# Redesigning a minibinder against a HIT family protein

The target was a HIT family protein from *Candidatus* Hepatoplasma crinochetorum.

Target sequence: MEKEIFLKIIEGKTEALKLYEDNLLIVIMDIYPFNPGHILIIPKIWKENIYQEDDKTILALFKTAKKISDLQEKKLKAKGTKILFNNGAFAGQKVFHTHMHIIPFFDGQTSQRLNNLSIEEIYQMLKK

Starting binder sequence: MREEIDAVADALAAALGLSMEQRNRIARRAAERAGGGDPRAVAVELHREVFRRRPLLSEDQYSDMMHGLERAAREEFGLSDDEIYRLAREAQ

This is the structural model for those sequences.
Amino acid sequence: MEKEIFLKIIEGKTEALKLYEDNLLIVIMDIYPFNPGHILIIPKIWKENIYQEDDKTILALFKTAKKISDLQEKKLKAKGTKILFNNGAFAGQKVFHTHMHIIPFFDGQTSQRLNNLSIEEIYQMLKK
Amino acid sequence: MREEIDAVADALAAALGLSMEQRNRIARRAAERAGGGDPRAVAVELHREVFRRRPLLSEDQYSDMMHGLERAAREEFGLSDDEIYRLAREAQ
């Protein structure tokens, strides 16, 4: 079976800009960010979407999402974050492996500045 | 590669209500910046064209276009997942 991109990243077969990893989750930069610093939180055990996830994993996802939102505020000056799952193709799911989007939002001045930076530069800001 | 350039230009034109002249200008620019057909360079320039316009797109339109580009890079241009990840980072 040909593995999808998130499984390849979890197995170390494809590089990603990783911010955090534990036994349950991996946290990476989205390479198609809607805004600078758009982050994905991905359970390491494959399930198609949130409908198949157990409560322990769902709790871990949201606890981690809060930490990532705090990081985006502190390191990037995000003024707010959108936290969402796309569950099912009709809802915009493109990779059928559960992942939570944490999308930061900025005032105009910060947005203009961050949009001049590469994804690698944003990643380094988040790591520091 | 011309087909993928035209597909992206058409998608942007439909999403943004562009004239045929505006659509053709996008396609011509992508072809010129890619330097005559190196698949990786074409992929980078197409990603740049969509990324540059993301504030004008809905989240769904942007996601559809970027994943379409990813699929084309893999299936039509023969790029590996590692190459696709690197070029997507480069295009930003």

Every structure and every shift in binding described here was computed rather than measured.

## The interface side chains of helices 3 to 5

The predicted affinity of the Phe51→Met/His67→Gly/Asp81→Glu design came out behind that of the starting binder. Originally, binder Phe51 grazed target Pro33, His67 lay against target Lys94, and Asp81 touched target Ile5 while forming a salt bridge with target Lys8. The new design could not be placed reliably on the target. Glycine removes a side chain and tends to loosen a helix, but any of the changes could have been responsible.

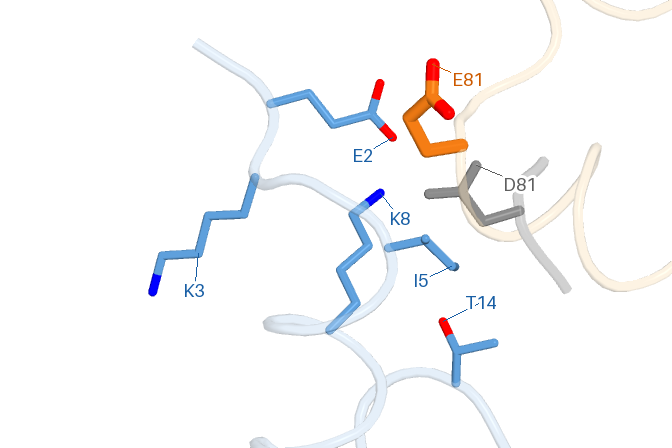
Asp81→Glu near target Ile5 and Lys8, with the old side chain gray, the new one orange and target residues blue. Here and below, any dashes link polar atoms that lie close in one sampled model; only those that persist from model to model count as bonds in the text.

Glu70→Ala/Tyr85→Leu rendered the binder less potent in the prediction, so the starting sequence remained the current lead. Binder Glu70 had hydrogen-bonded to target Tyr32, and Tyr85 had covered the target's hydrophobic Ile5, Ile9, Ala16 and Ile31. Alanine cannot make that bond and leucine offers less surface, although without a dependable structure both explanations stayed tentative.

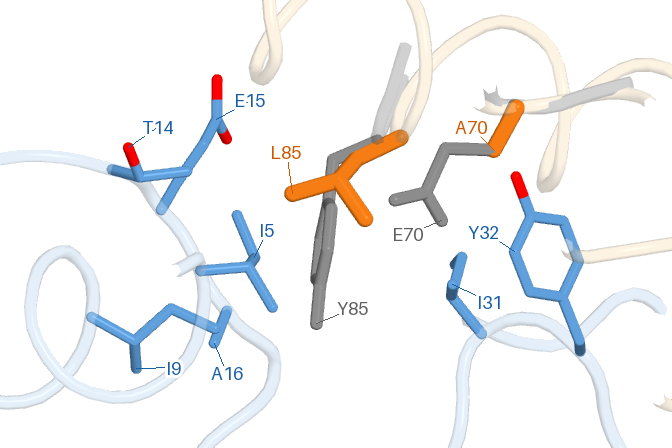
Tyr85→Leu and Glu70→Ala among target Ile5, Ile9, Ile31 and Tyr32.

Carrying Tyr62→Val, the binder was predicted to be far weaker than the current lead. The tyrosine had rested across target Tyr32, Pro33 and Phe34 and hydrogen-bonded to the backbone of that proline. No convincing bound arrangement emerged with valine, whose short, branched side chain probably could not span this target loop.

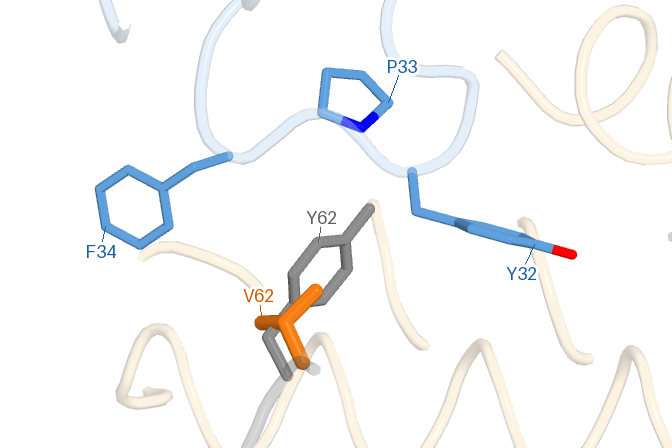
Tyr62→Val beside target Tyr32, Pro33 and Phe34.

Relative to the current lead, Glu59→Ala/Arg89→Leu was expected to bind worse. Binder Glu59 had leaned on target Phe34, while Arg89 lay along target Leu17 and Ile119 and paired its charge with target Glu120. The new complex was too uncertain to interpret; a lost salt bridge, a shorter reach at position 59, or both may have mattered.

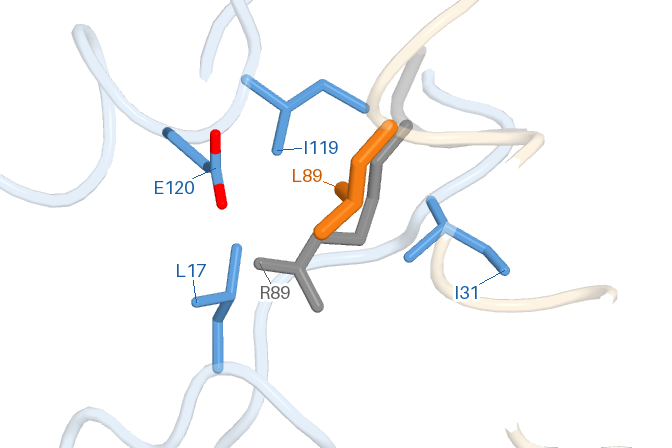
Arg89→Leu near target Leu17, Ile119 and Glu120.

As I read the prediction, Leu56→Glu/Glu59→Met/Glu76→Asp was a gain for binding, and it became the current lead. Binder Met59 kept the contact with target Phe34 and also reached target Ile103, while binder His47 came to rest on target Tyr32. Positions 56 and 76 had no lasting contact before or after. A flexible, nonpolar methionine plausibly suited those hydrophobic neighbours better than glutamate, though this design did not separate the three changes.

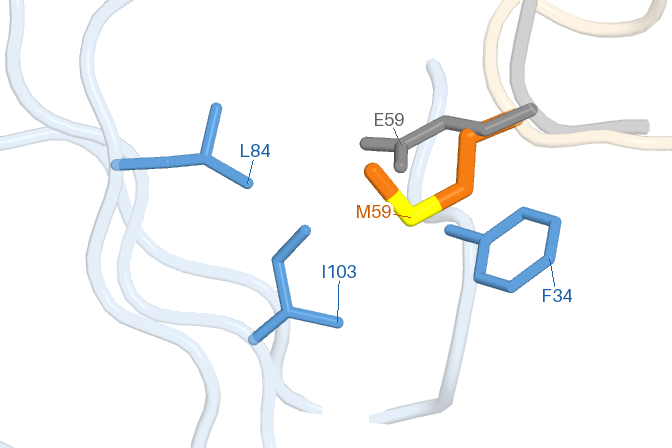
Glu59→Met with target Phe34, Leu84 and Ile103.

The computed affinity of the Asp82→Trp/Ile84→Leu design fell far behind that of the current lead. Binder Asp82 had sat against target Thr14, and Ile84 had only brushed target Tyr32. The bulky tryptophan may have crowded the target loop around Thr14, but there was no trustworthy placement in which to check.

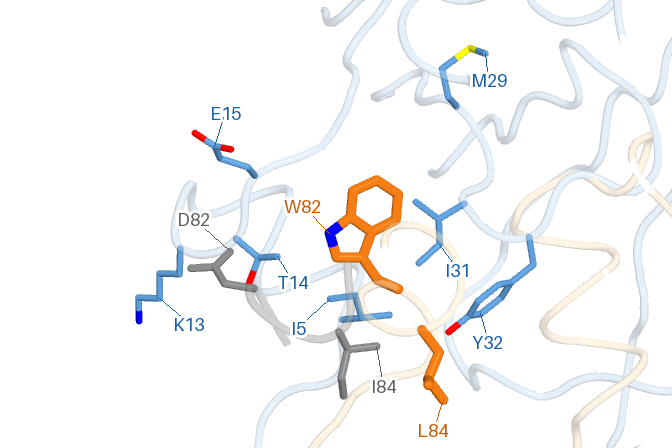
Asp82→Trp and Ile84→Leu, laid onto the earlier design's pose, near target Thr14, Glu15 and Tyr32.

## Around the target's Tyr32–Phe34 loop

Glu70→Asn made the binder less potent in the model. Asparagine still touched target Tyr32 and hydrogen-bonded to it, but binder His67 lost its contact with that ring. The shorter, neutral side chain may have shifted the local packing; asparagine is also less comfortable in a helix. Preserving a hydrogen bond was not enough here.

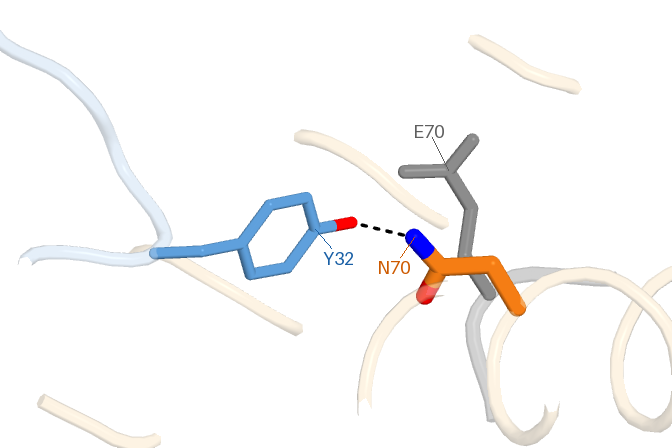
Glu70→Asn next to target Tyr32.

With Gln22→Glu/Tyr62→Phe, the binder was predicted to be stronger, and both changes were carried forward. Binder Phe62 still covered target Tyr32, Pro33 and Phe34. The tyrosine's hydrogen bond to the target Pro33 backbone disappeared, but binder Arg54 now bonded there, suggesting that the hydroxyl was dispensable. Binder Gln92 also gained contact with target Ile119, while His47 slipped off target Tyr32. Position 22 never engaged the target steadily, though an indirect contribution remained possible.

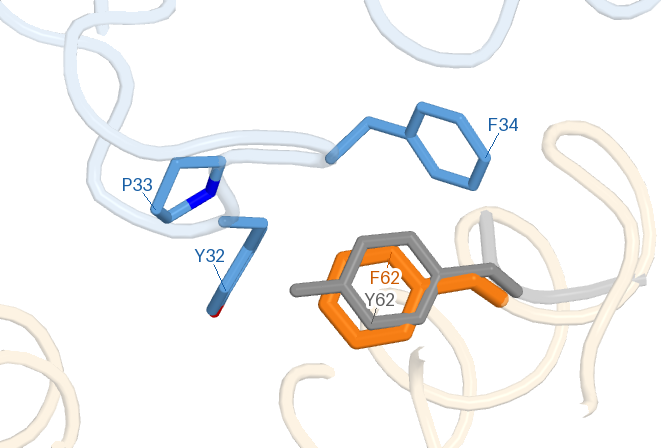
Tyr62→Phe against target Tyr32, Pro33 and Phe34.

Compared with the current lead, Arg54→Lys/Asp81→Ile was computed to bind far worse. Binder Arg54 had touched target Phe34 and hydrogen-bonded to both the target's Pro33 backbone and its Asn115. Lysine keeps the charge but lacks arginine's broad, forked donor group, and isoleucine cannot replace the salt bridge from Asp81 to target Lys8. Either loss could explain why the design found no clear binding position.

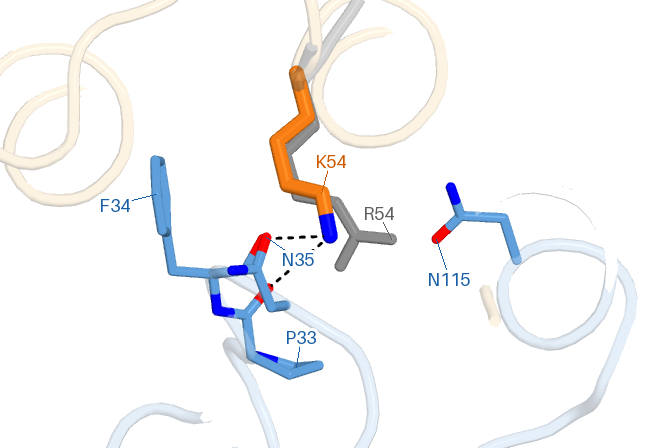
Arg54→Lys near target Pro33, Phe34 and Asn115.

I took Phe62→Trp/Arg74→Leu/Asp81→Val to be a large predicted loss for binding. Tryptophan may have been too big for the place binder Phe62 occupied on the target loop, and valine removed the charge that paired with target Lys8. Binder Arg74 had made only glancing contact with target Met1. The bound geometry was unresolved, and the blame could not be apportioned.

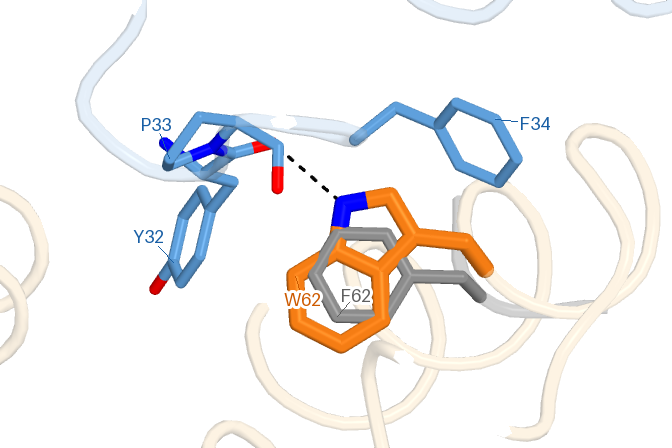
Phe62→Trp beside target Tyr32, Pro33 and Phe34.

## Helix 2, outside the contact surface

The modelled affinity of the Ala30→Val design came out ahead, making it the current lead. Neither side chain at this helix 2 position made a persistent contact with the target, so the contacts did not explain the gain. Valine might have improved packing within the binder itself.

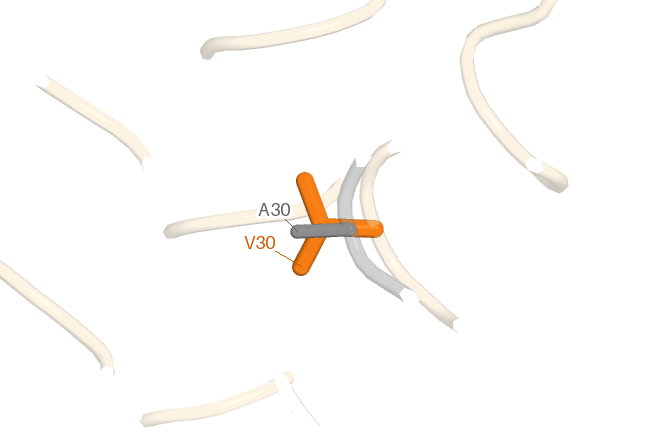
Ala30→Val in the binder, with no target residue close enough to be drawn.

## The surface facing target Ile31 and Tyr32

Ala88→Phe/Gln92→Glu left the binder far less potent by prediction. Binder Phe88 touched target Tyr32 but lost alanine's contact with target Ile31. Glu92 kept target Ile119, yet gave up glutamine's packing against target Pro33 and its hydrogen bond to the target Ile31 backbone. Binder Arg54 also lost its bond to target Pro33, and Arg89 its contact with target Ile31. The larger ring may have wedged the surfaces apart, and a charged glutamate cannot donate a hydrogen bond as glutamine can.

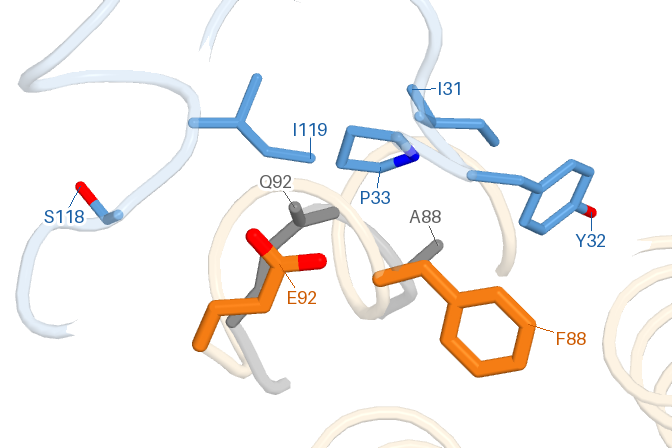
Gln92→Glu and Ala88→Phe with target Ile31, Tyr32, Pro33 and Ile119.

Bearing Leu57→Glu/Met66→Leu/Glu70→Ala, the binder was expected to be much weaker than the current lead. Binder Met66 and Glu70 had both pressed against target Tyr32, while Leu57, in a binder loop, skimmed target Phe34. No reliable complex was obtained. Altering two partners of that tyrosine, and removing a hydrogen bond to it, was a plausible cause.

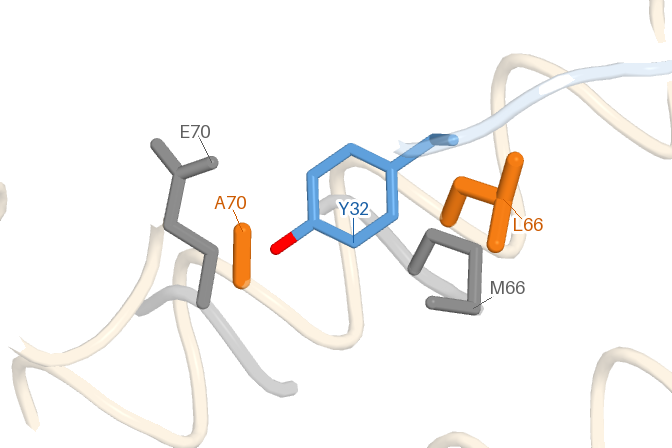
Glu70→Ala and Met66→Leu around target Tyr32.

Against the current lead, Met66→Leu/Ala88→Ile was modelled as binding far worse. Both new side chains kept their partners: target Tyr32 for Leu66, and target Ile31 and Tyr32 for Ile88. The losses appeared nearby in helix 5, where binder Tyr85 left target Thr14 and Arg89 left target Ile31. Extra bulk at position 88 may have displaced the helix, as suspected with phenylalanine, though Leu66 could also have contributed.

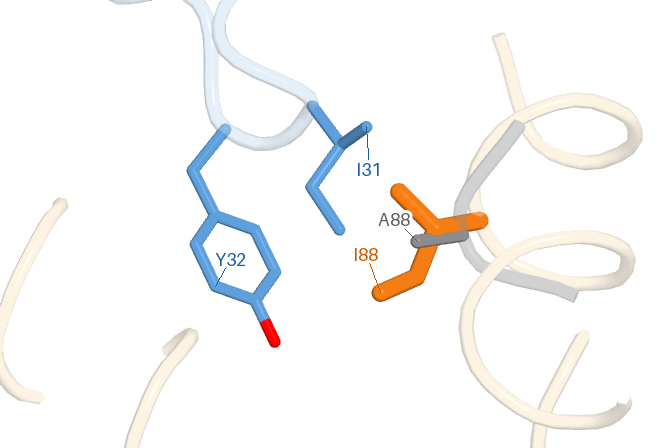
Ala88→Ile facing target Ile31 and Tyr32.

On my reading, His47→Phe/Tyr85→Phe was a predicted gain, and this design became the current lead. Binder Phe47 settled against target Tyr32, which histidine had scarcely reached. Phe85 retained target Ile5, Thr14 and Ile31 but no longer touched target Ile9, Glu15 or Ala16, and binder Ala88 lost target Ile31. Better ring packing at position 47 may have outweighed those losses, or a less polar ring may have suited position 85.

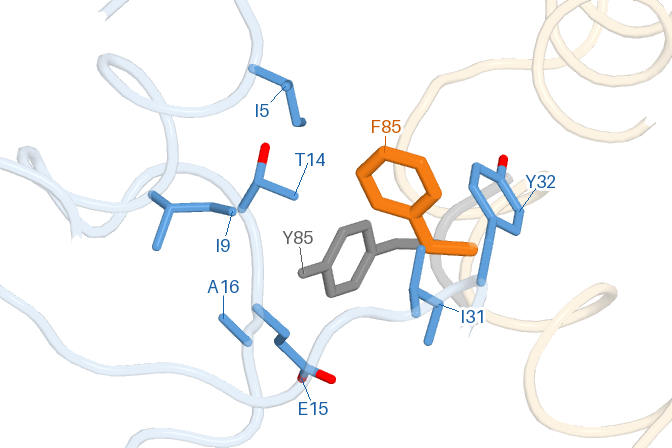
Tyr85→Phe among target Ile5, Ile9, Thr14 and Ile31.

## The patches at target Ile5 and Phe34

For Phe62→Val/Ser63→Thr/Phe85→Leu, predicted affinity trailed the current lead by a wide margin. Binder Val62 reached only target Phe34, losing target Tyr32 and Pro33, and Leu85 reached only target Ile5. Thr63 made firmer contact with target Lys94, and binder Asp82 gained a hydrogen bond to target Thr14, but these apparently could not replace the coverage of two aromatic rings.

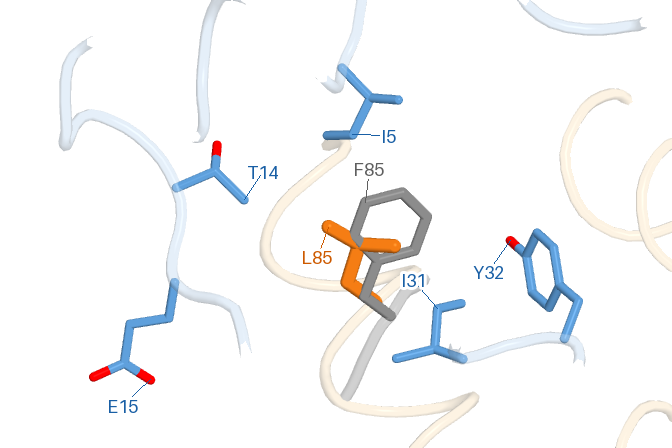
Phe85→Leu near target Ile5, Thr14 and Ile31.

Met59→Asp rendered the binder much less potent in the calculation. Aspartate still touched target Phe34, and binder Ser63 and Asp82 picked up contacts with target Phe34 and Thr14, respectively. However, binder Phe47 parted from target Tyr32, and target Pro33 lost both its packing with binder Phe51 and its hydrogen bond from Arg54. This isolated change suggested that a short, charged side chain here unsettled the fit along the whole loop.

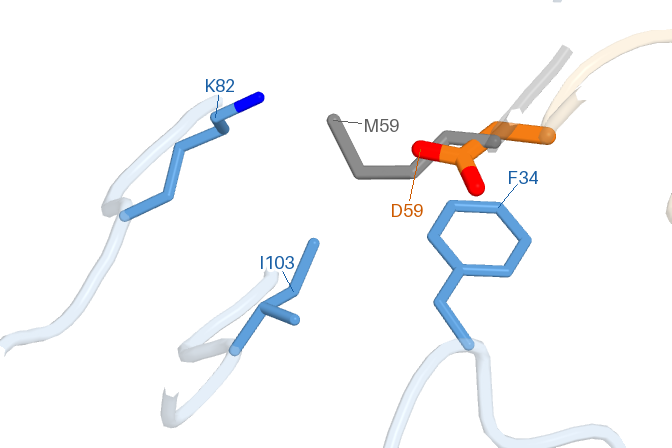
Met59→Asp with target Phe34, Lys82 and Ile103.

Carrying Phe51→Arg/Phe62→Val/Phe85→Glu, the binder was predicted to be far weaker than the current lead. Binder Phe51 had rested on target Pro33, Phe62 across the same loop, and Phe85 on target Ile5, Thr14 and Ile31. The design could not be positioned with any certainty, probably because it removed three rings and brought charges to largely nonpolar surfaces.

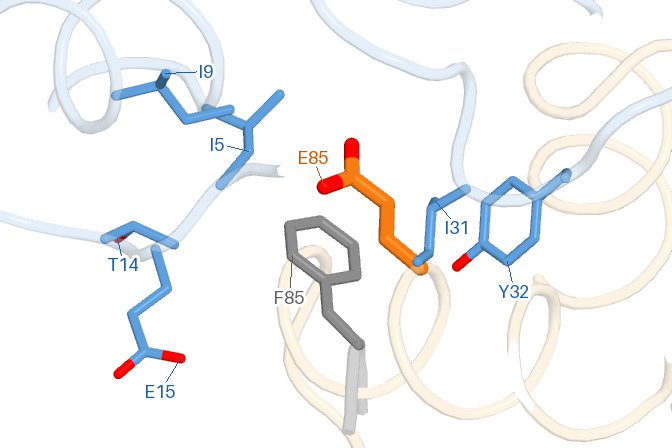
Phe85→Glu, laid onto the earlier design's pose, near target Ile5, Thr14 and Ile31.

## The whole interface

The best design combined Gln22→Glu/Ala30→Val/His47→Phe/Leu56→Glu/Glu59→Met/Tyr62→Phe/Glu76→Asp/Tyr85→Phe. It was predicted to bind far better than the start, with a confidently modelled interface.

Final binder sequence: MREEIDAVADALAAALGLSMEERNRIARRVAERAGGGDPRAVAVELFREVFRRRPELSMDQFSDMMHGLERAAREDFGLSDDEIFRLAREAQ

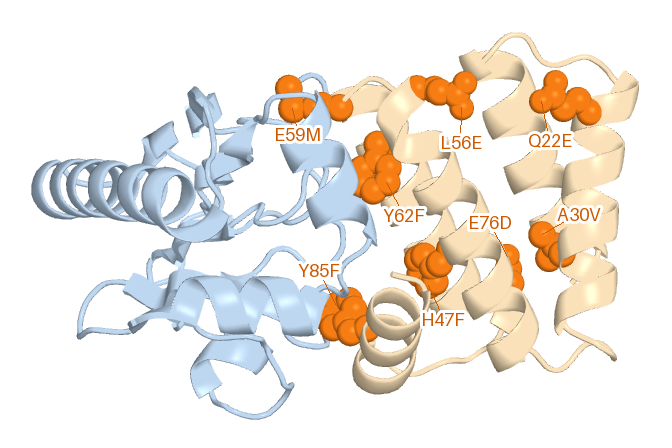
The final complex, with the target pale blue, the binder pale orange and side chains that differ from the start as orange spheres.

The predictions favored a nonpolar, largely aromatic cover over the target's Tyr32–Phe34 loop: phenylalanine at binder positions 47, 51 and 62, and methionine at 59 and 66. Along helix 5, they favored a ring at 85 against target Ile5 and Ile31, with a small alanine at 88.

They also favored keeping the surrounding polar contacts: binder Arg54 to the target loop's backbone and Asn115, Glu70 to target Tyr32, and Gln92 to the target Ile31 backbone. Salt bridges joined binder Asp81 to target Lys8, Arg89 to target Glu120, and the never-varied Asp64 to target Lys94.

Single changes supported valine at binder position 30 and argued against valine at 62, aspartate at 59 and asparagine at 70. Less directly, the combined changes suggested avoiding extra bulk at 82 or 88, tryptophan at 62, broken salt bridges, and charged side chains in place of the interface's aromatic rings.